# Nanobody substitutions against an MGMT family protein

The target is an MGMT family protein from Hyphomicrobiales, possibly a single domain of it.

Target sequence: MASEQTERMVRLLAYVARNKATITYGEFAGIVGGMIARGAGQKLTKELAPHCREQGLPPLWALVVNAGTGQSSDPEVTPADLAHCYSFKWKAPQD

Starting nanobody, numbered sequentially along the chain: QVKLQESGGGLVQPGGSLRLSCASSVPDFSLYNMGWYRQAPGKQRELVAGITSGGSTNYADSVKGRFTISRDDAKNTVFLQMNSLTTEDTAVYYCNALRFTLRGILDYWGQGTQVTVSS

Predicted starting complex, target first:
Amino acid sequence: MASEQTERMVRLLAYVARNKATITYGEFAGIVGGMIARGAGQKLTKELAPHCREQGLPPLWALVVNAGTGQSSDPEVTPADLAHCYSFKWKAPQD
Amino acid sequence: QVKLQESGGGLVQPGGSLRLSCASSVPDFSLYNMGWYRQAPGKQRELVAGITSGGSTNYADSVKGRFTISRDDAKNTVFLQMNSLTTEDTAVYYCNALRFTLRGILDYWGQGTQVTVSS
Repeated sequence: MASEQTERMVRLLAYVARNKATITYGEFAGIVGGMIARGAGQKLTKELAPHCREQGLPPLWALVVNAGTGQSSDPEVTPADLAHCYSFKWKAPQD
Repeated sequence: QVKLQESGGGLVQPGGSLRLSCASSVPDFSLYNMGWYRQAPGKQRELVAGITSGGSTNYADSVKGRFTISRDDAKNTVFLQMNSLTTEDTAVYYCNALRFTLRGILDYWGQGTQVTVSS
């Protein structure tokens, strides 16, 4: 049973994926709401990752990066995870 | 005022190459995800290549291995190297700058540069 916050995370990150982009932890936390940037990693690991596995979605948490490095803070994230998000068959974006 | 200005388009023979440039006046350029899109007459605009603020690249399947996106953050510029061009690559190519902020999504577009591949 997905929370409204989890649904917001998926919608935002699917949009980021369709644009072959990344988003910083700070901006992610602010847009989704109900968390601070330092807590976003836990939300990604605890809430988003199980939901993605359950729904057959790619590893959307890989798209969230540190503003200073441009890289995920999660050491398990690989370039293949980004490629999976970007190659997934998303709906066409609306203008 | 934010401007994205594409250059480098033109007429080229099949099998040829072109290099597109996009000069940007966005503030904090290094924080933007940059992209190249294209639109052929009567078709929808499609993403060709993207490069994230951290330098990770991604490509449409139709251009993989032939096109290379790169960025120079010191010059606020993004590039698209296009090799082994075919007539199917004929389109207007647009530069895009994308950043997600608390106040909204910043999504800027250039005016486009025409690429025509014809013998």

All structures and binding effects described here are computed rather than measured.

## 1. T52E and T101K

With T52E in CDR2 and T101K in CDR3, the candidate ranks worse than the starting baseline in the prediction. The binder's T52 rests against target loop residues A21 and T22, while its T101 grazes target E27 and I31. The candidate cannot be placed reliably, so neither new charge can be singled out.

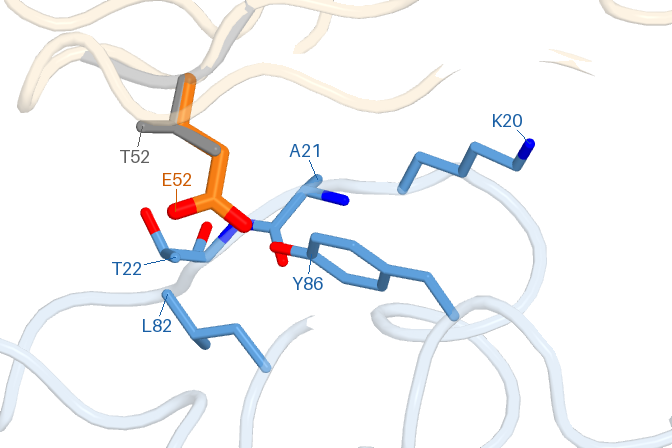
T52E overlaid on the baseline pose near target K20, A21 and T22, with the old side chain gray, the new one orange and target residues blue. Here and below, any dashes link polar atoms that lie close in one sampled model; the text goes by what most predictions agree on, which may be fewer bonds.

## 2. S56N and L102R

S56N in CDR2 and L102R in CDR3 are predicted to improve binding. N56 settles against target L82, which serine only brushed, perhaps because the amide reaches farther. R102 touches target G26 and G30 lightly, where leucine lay firmly against G30. Either change could explain the gain, and both enter the baseline.

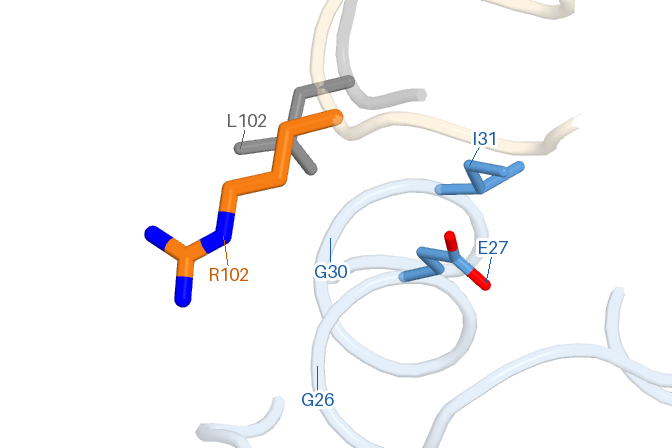
L102R beside target G26, E27, G30 and I31.

## 3. N33L and N58Q

Predicted affinity decreases sharply with N33L in CDR1 and N58Q in CDR2, and no dependable pose emerges. The binder's N33 contacts target A21 and hydrogen-bonds to the T22 backbone, a bond that leucine's side chain cannot make. Glutamine also lengthens the side chain that meets target K20 and Y86. The baseline stands.

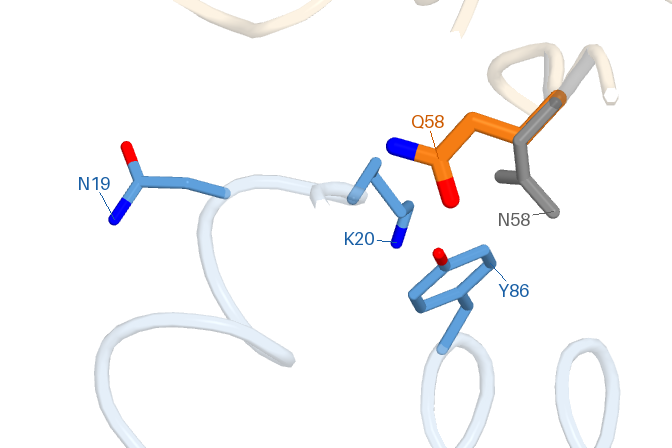
N58Q overlaid on the baseline pose near target N19, K20 and Y86.

## 4. R99N and F100N

The CDR3 pair R99N and F100N comes out far behind in the prediction, with an uncertain pose. In the baseline, R99 forms a salt bridge with target E27, and F100 nestles among target Y15, V16, I23 and E27. Two asparagines remove both the charge and the aromatic ring, and either loss could be costly.

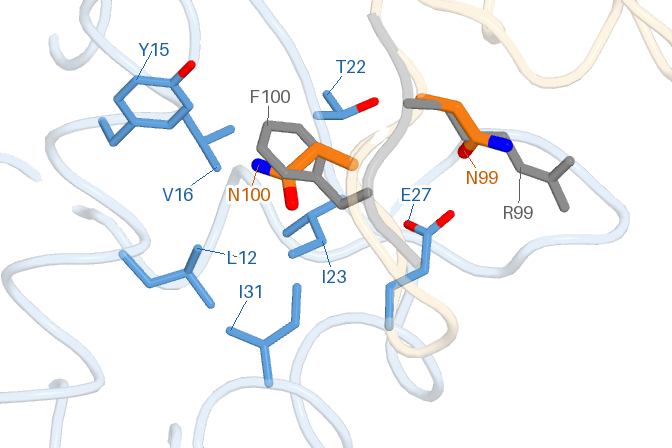
R99N and F100N overlaid on the baseline pose near target Y15, V16, I23 and E27.

## 5. N58Q and D107H

Combining N58Q with D107H in CDR3 is predicted to impair binding severely. The binder's D107 only skims target Y15, whereas its N58 lies against target K20 and Y86. Glutamine's recurrence raises the suspicion that it fits poorly, but it again has a partner, and there is no trustworthy pose to inspect.

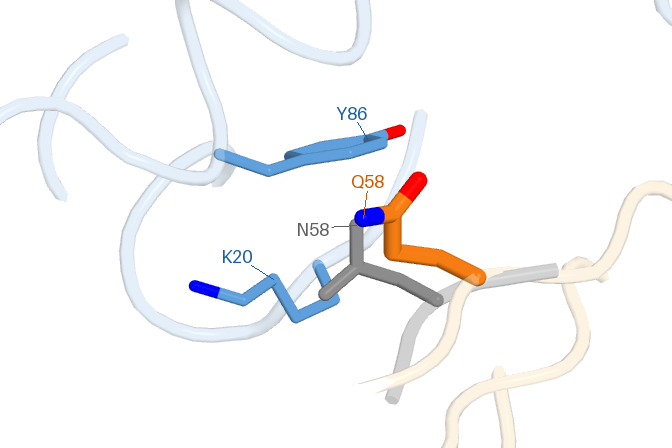
N58Q beside target K20 and Y86.

## 6. L31F and N56M

L31F in CDR1 with N56M ranks worse in the prediction. M56 keeps the contact with target L82, but F31 loses leucine's faint touch on target A67.

Elsewhere, binder Y37 gains a hydrogen bond to target N19, and binder L98 and F100 pick up target Y15 and I31, respectively. However, the backbone hydrogen bond from binder G54 to target Q71 disappears, as does the salt bridge from R99 to target E27. These losses may outweigh the gains, and the baseline is unchanged.

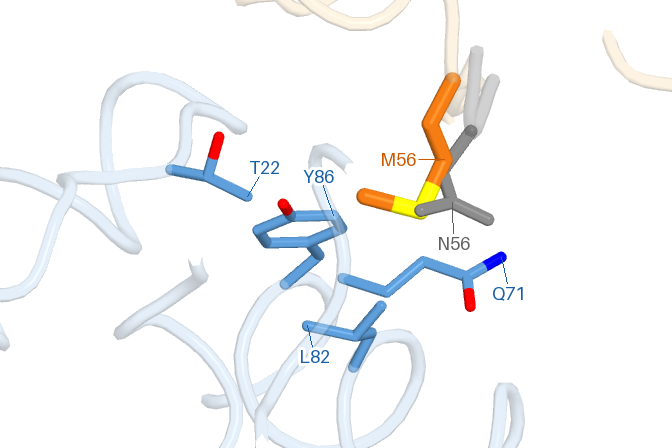
N56M among target T22, Q71, L82 and Y86.

## 7. T101F and R102I

Introducing T101F and R102I into CDR3 greatly decreases predicted affinity and leaves the binding mode unresolved. The outgoing residues only graze the target, T101 at E27 and I31, and R102 at G26 and G30. Such light contacts do not explain so large a drop, though the bulkier or branched replacements might disturb the loop.

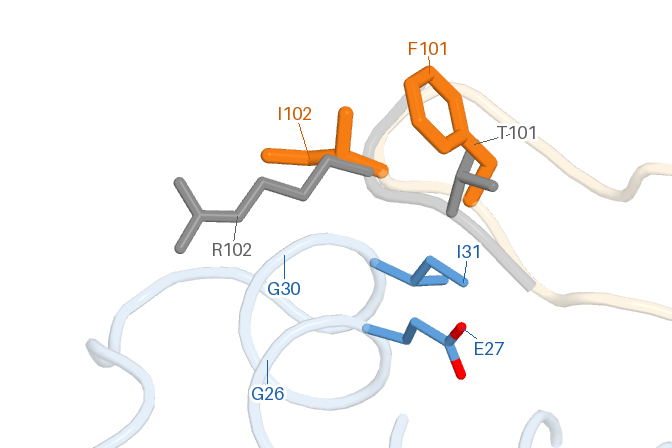
T101F and R102I beside target G26, E27, G30 and I31.

## 8. N33E and N58F

The candidate carrying N33E and N58F ranks far worse, without a credible predicted pose. Glutamate lacks the amide donor with which the binder's N33 can bond to the target's T22 backbone. Phenylalanine might suit the surface of target K20 and Y86, but its effect cannot be separated here.

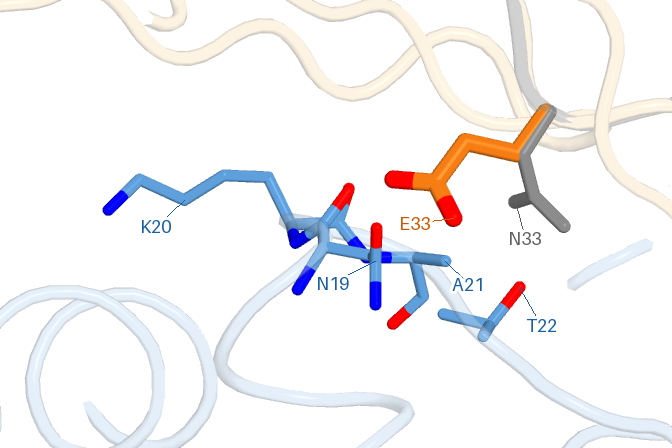
N33E overlaid on the baseline pose near target N19, K20, A21 and T22.

## 9. G54N and N58S

Together in CDR2, G54N and N58S are predicted to impair binding heavily, and the complex becomes uncertain. The binder's G54 bonds to target Q71 through its backbone, perhaps in a conformation that glycine adopts most easily. Serine at 58 also offers less surface to target K20 and Y86.

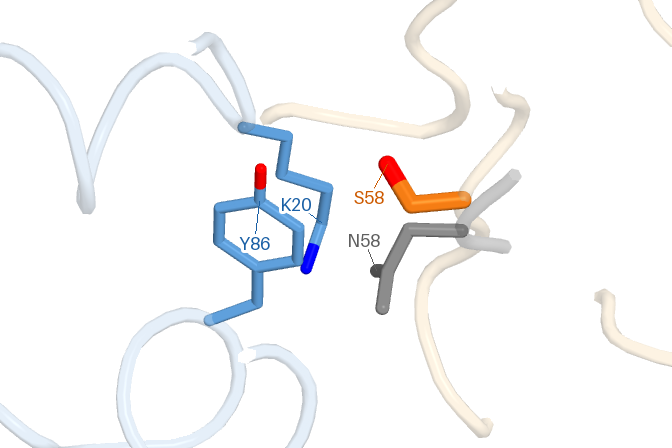
N58S beside target K20 and Y86.

## 10. N58V and L98Q

N58V plus L98Q in CDR3 falls far behind the baseline in the prediction. Valine puts a short, branched side chain opposite target K20 and Y86, while glutamine replaces the leucine that leans on target N19. With no reliable placement, the cause stays open.

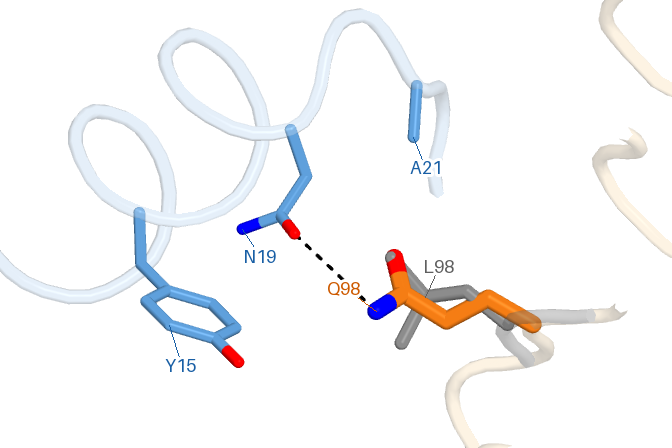
L98Q near target Y15, N19 and A21.

## 11. F100R and I105M

With F100R and I105M in CDR3, predicted affinity decreases steeply and no convincing pose remains. Arginine brings a charge to the largely hydrophobic patch of target Y15, V16 and I23, a plausible penalty even with target E27 nearby. Methionine is a milder replacement for I105, which sits against target Y15.

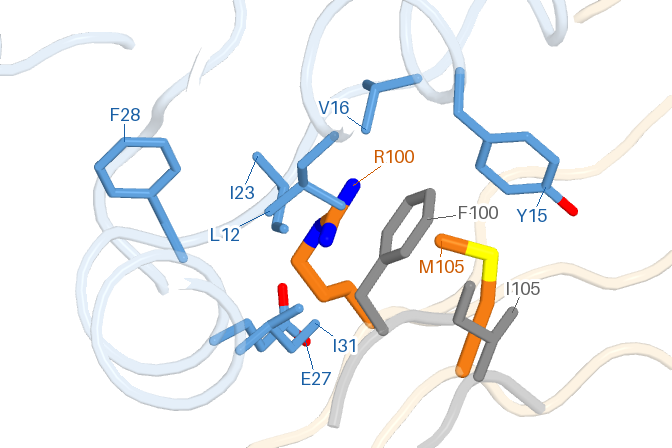
F100R and I105M overlaid on the baseline pose near target Y15, V16, I23 and E27.

## 12. T52L and F100D

The pairing of T52L and F100D ranks far worse in the prediction and cannot be positioned with confidence. Aspartate would cover little of the target's hydrophobic patch and could repel its E27. Leucine may also crowd target A21 and T22, where threonine fitted.

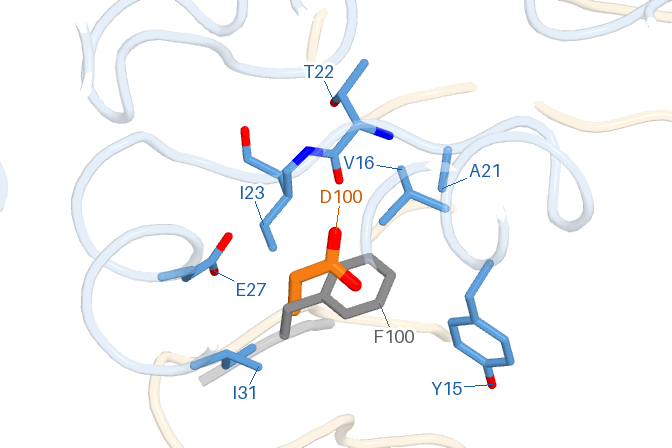
F100D overlaid on the baseline pose near target Y15, V16, I23 and E27.

## 13. N58Y and I105M

N58Y alongside I105M is predicted to improve binding greatly, and both join the baseline. Y58 keeps the contact with target K20, though not with Y86 in this model. M105 still meets target Y15, and the binder's L31 now rests against target A67.

Tyrosine's ring may suit lysine's long side chain, and flexible methionine may adapt well to Y15, but the credit cannot be divided. Methionine's presence here suggests that F100R was the main liability in candidate 11.

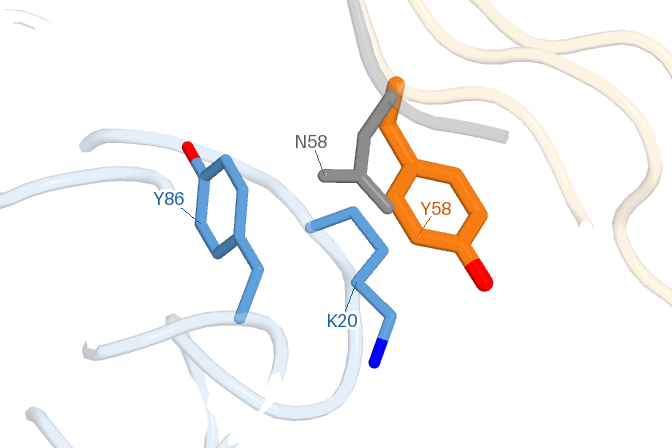
N58Y beside target K20 and Y86.

## 14. N33P and R102S

Substituting N33P and R102S puts the candidate far behind in the prediction, with its pose in doubt. Proline, like leucine and glutamate, cannot donate a side-chain hydrogen bond to the target's T22 backbone. Serine may also forfeit the contact that R102 now makes with target G30.

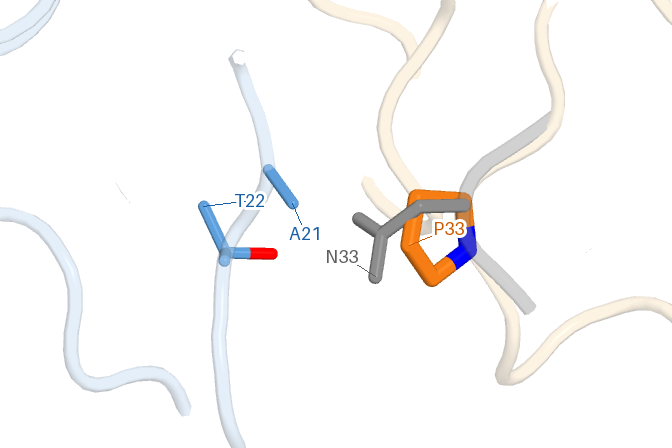
N33P overlaid on the baseline pose near target A21 and T22.

## 15. L31V and D107I

Predicted affinity increases with L31V and D107I, and both are carried forward. The contacts do not explain the gain. V31 only brushes target A67, neither residue at binder position 107 engages the target consistently, and binder L98 loses its contact with target N19. An indirect effect on loop shape is possible.

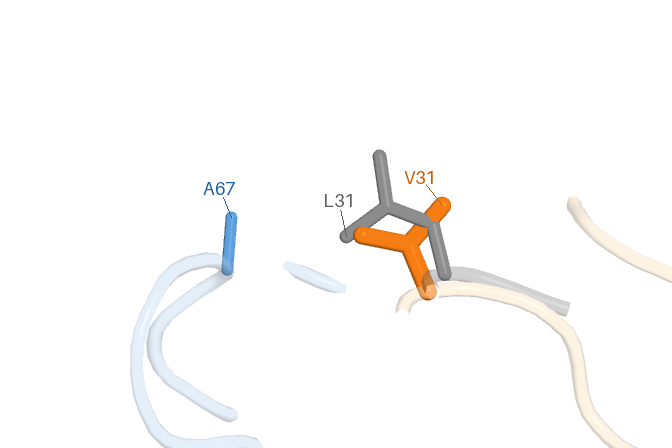
L31V beside target A67.

## 16. G54R and Y58I

The candidate with G54R and Y58I ranks far worse in the prediction and has no dependable pose. Arginine may distort the backbone that bonds to target Q71. Isoleucine removes the ring that, in the current baseline, lies against both target K20 and Y86. Neither substitution is kept.

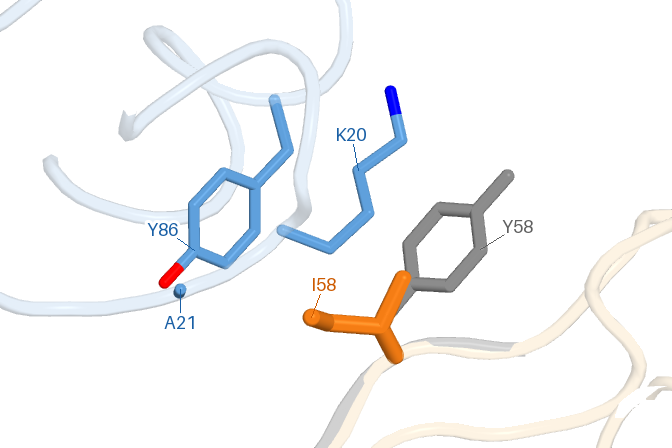
Y58I overlaid with target K20, A21 and Y86.

## The resulting design

Candidate 15 is the best overall, carrying L31V, S56N, N58Y, L102R, I105M and D107I. It ranks far better than the start in the prediction, and its interface is modelled with confidence.

Final sequence: QVKLQESGGGLVQPGGSLRLSCASSVPDFSVYNMGWYRQAPGKQRELVAGITSGGNTYYADSVKGRFTISRDDAKNTVFLQMNSLTTEDTAVYYCNALRFTRRGMLIYWGQGTQVTVSS

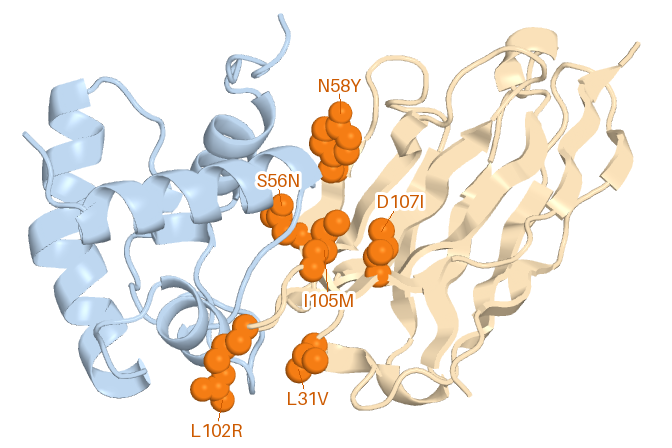
The final complex, with the target pale blue, the binder pale orange and the side chains that differ from the start as orange spheres.

## What the predictions favor

Because substitutions came in pairs, these preferences are inferences.

In CDR3, the predictions favor aromatic F100 against target Y15, V16, A21 and I23, with positively charged R99 paired to target E27. Hydrophobic M105 accompanies them at target Y15, and R102 lies against target G30.

Along the target loop from K20 to T22, they favor the amide of binder N33 for the backbone hydrogen bond, compact T52 beside it, and Y58 against target K20 and Y86. Framework L47 also supports K20. In CDR2, G54 supplies the backbone bond to target Q71, and N56 meets target L82. Binder V31 and I107 are favored as a pair, without a clear direct role.

The predictions argue against polar or charged residues at binder position 100, replacing N33 or G54, enlarging T52, and giving up the R99 salt bridge. At position 58, tyrosine is the only replacement tried that appears in an improved candidate.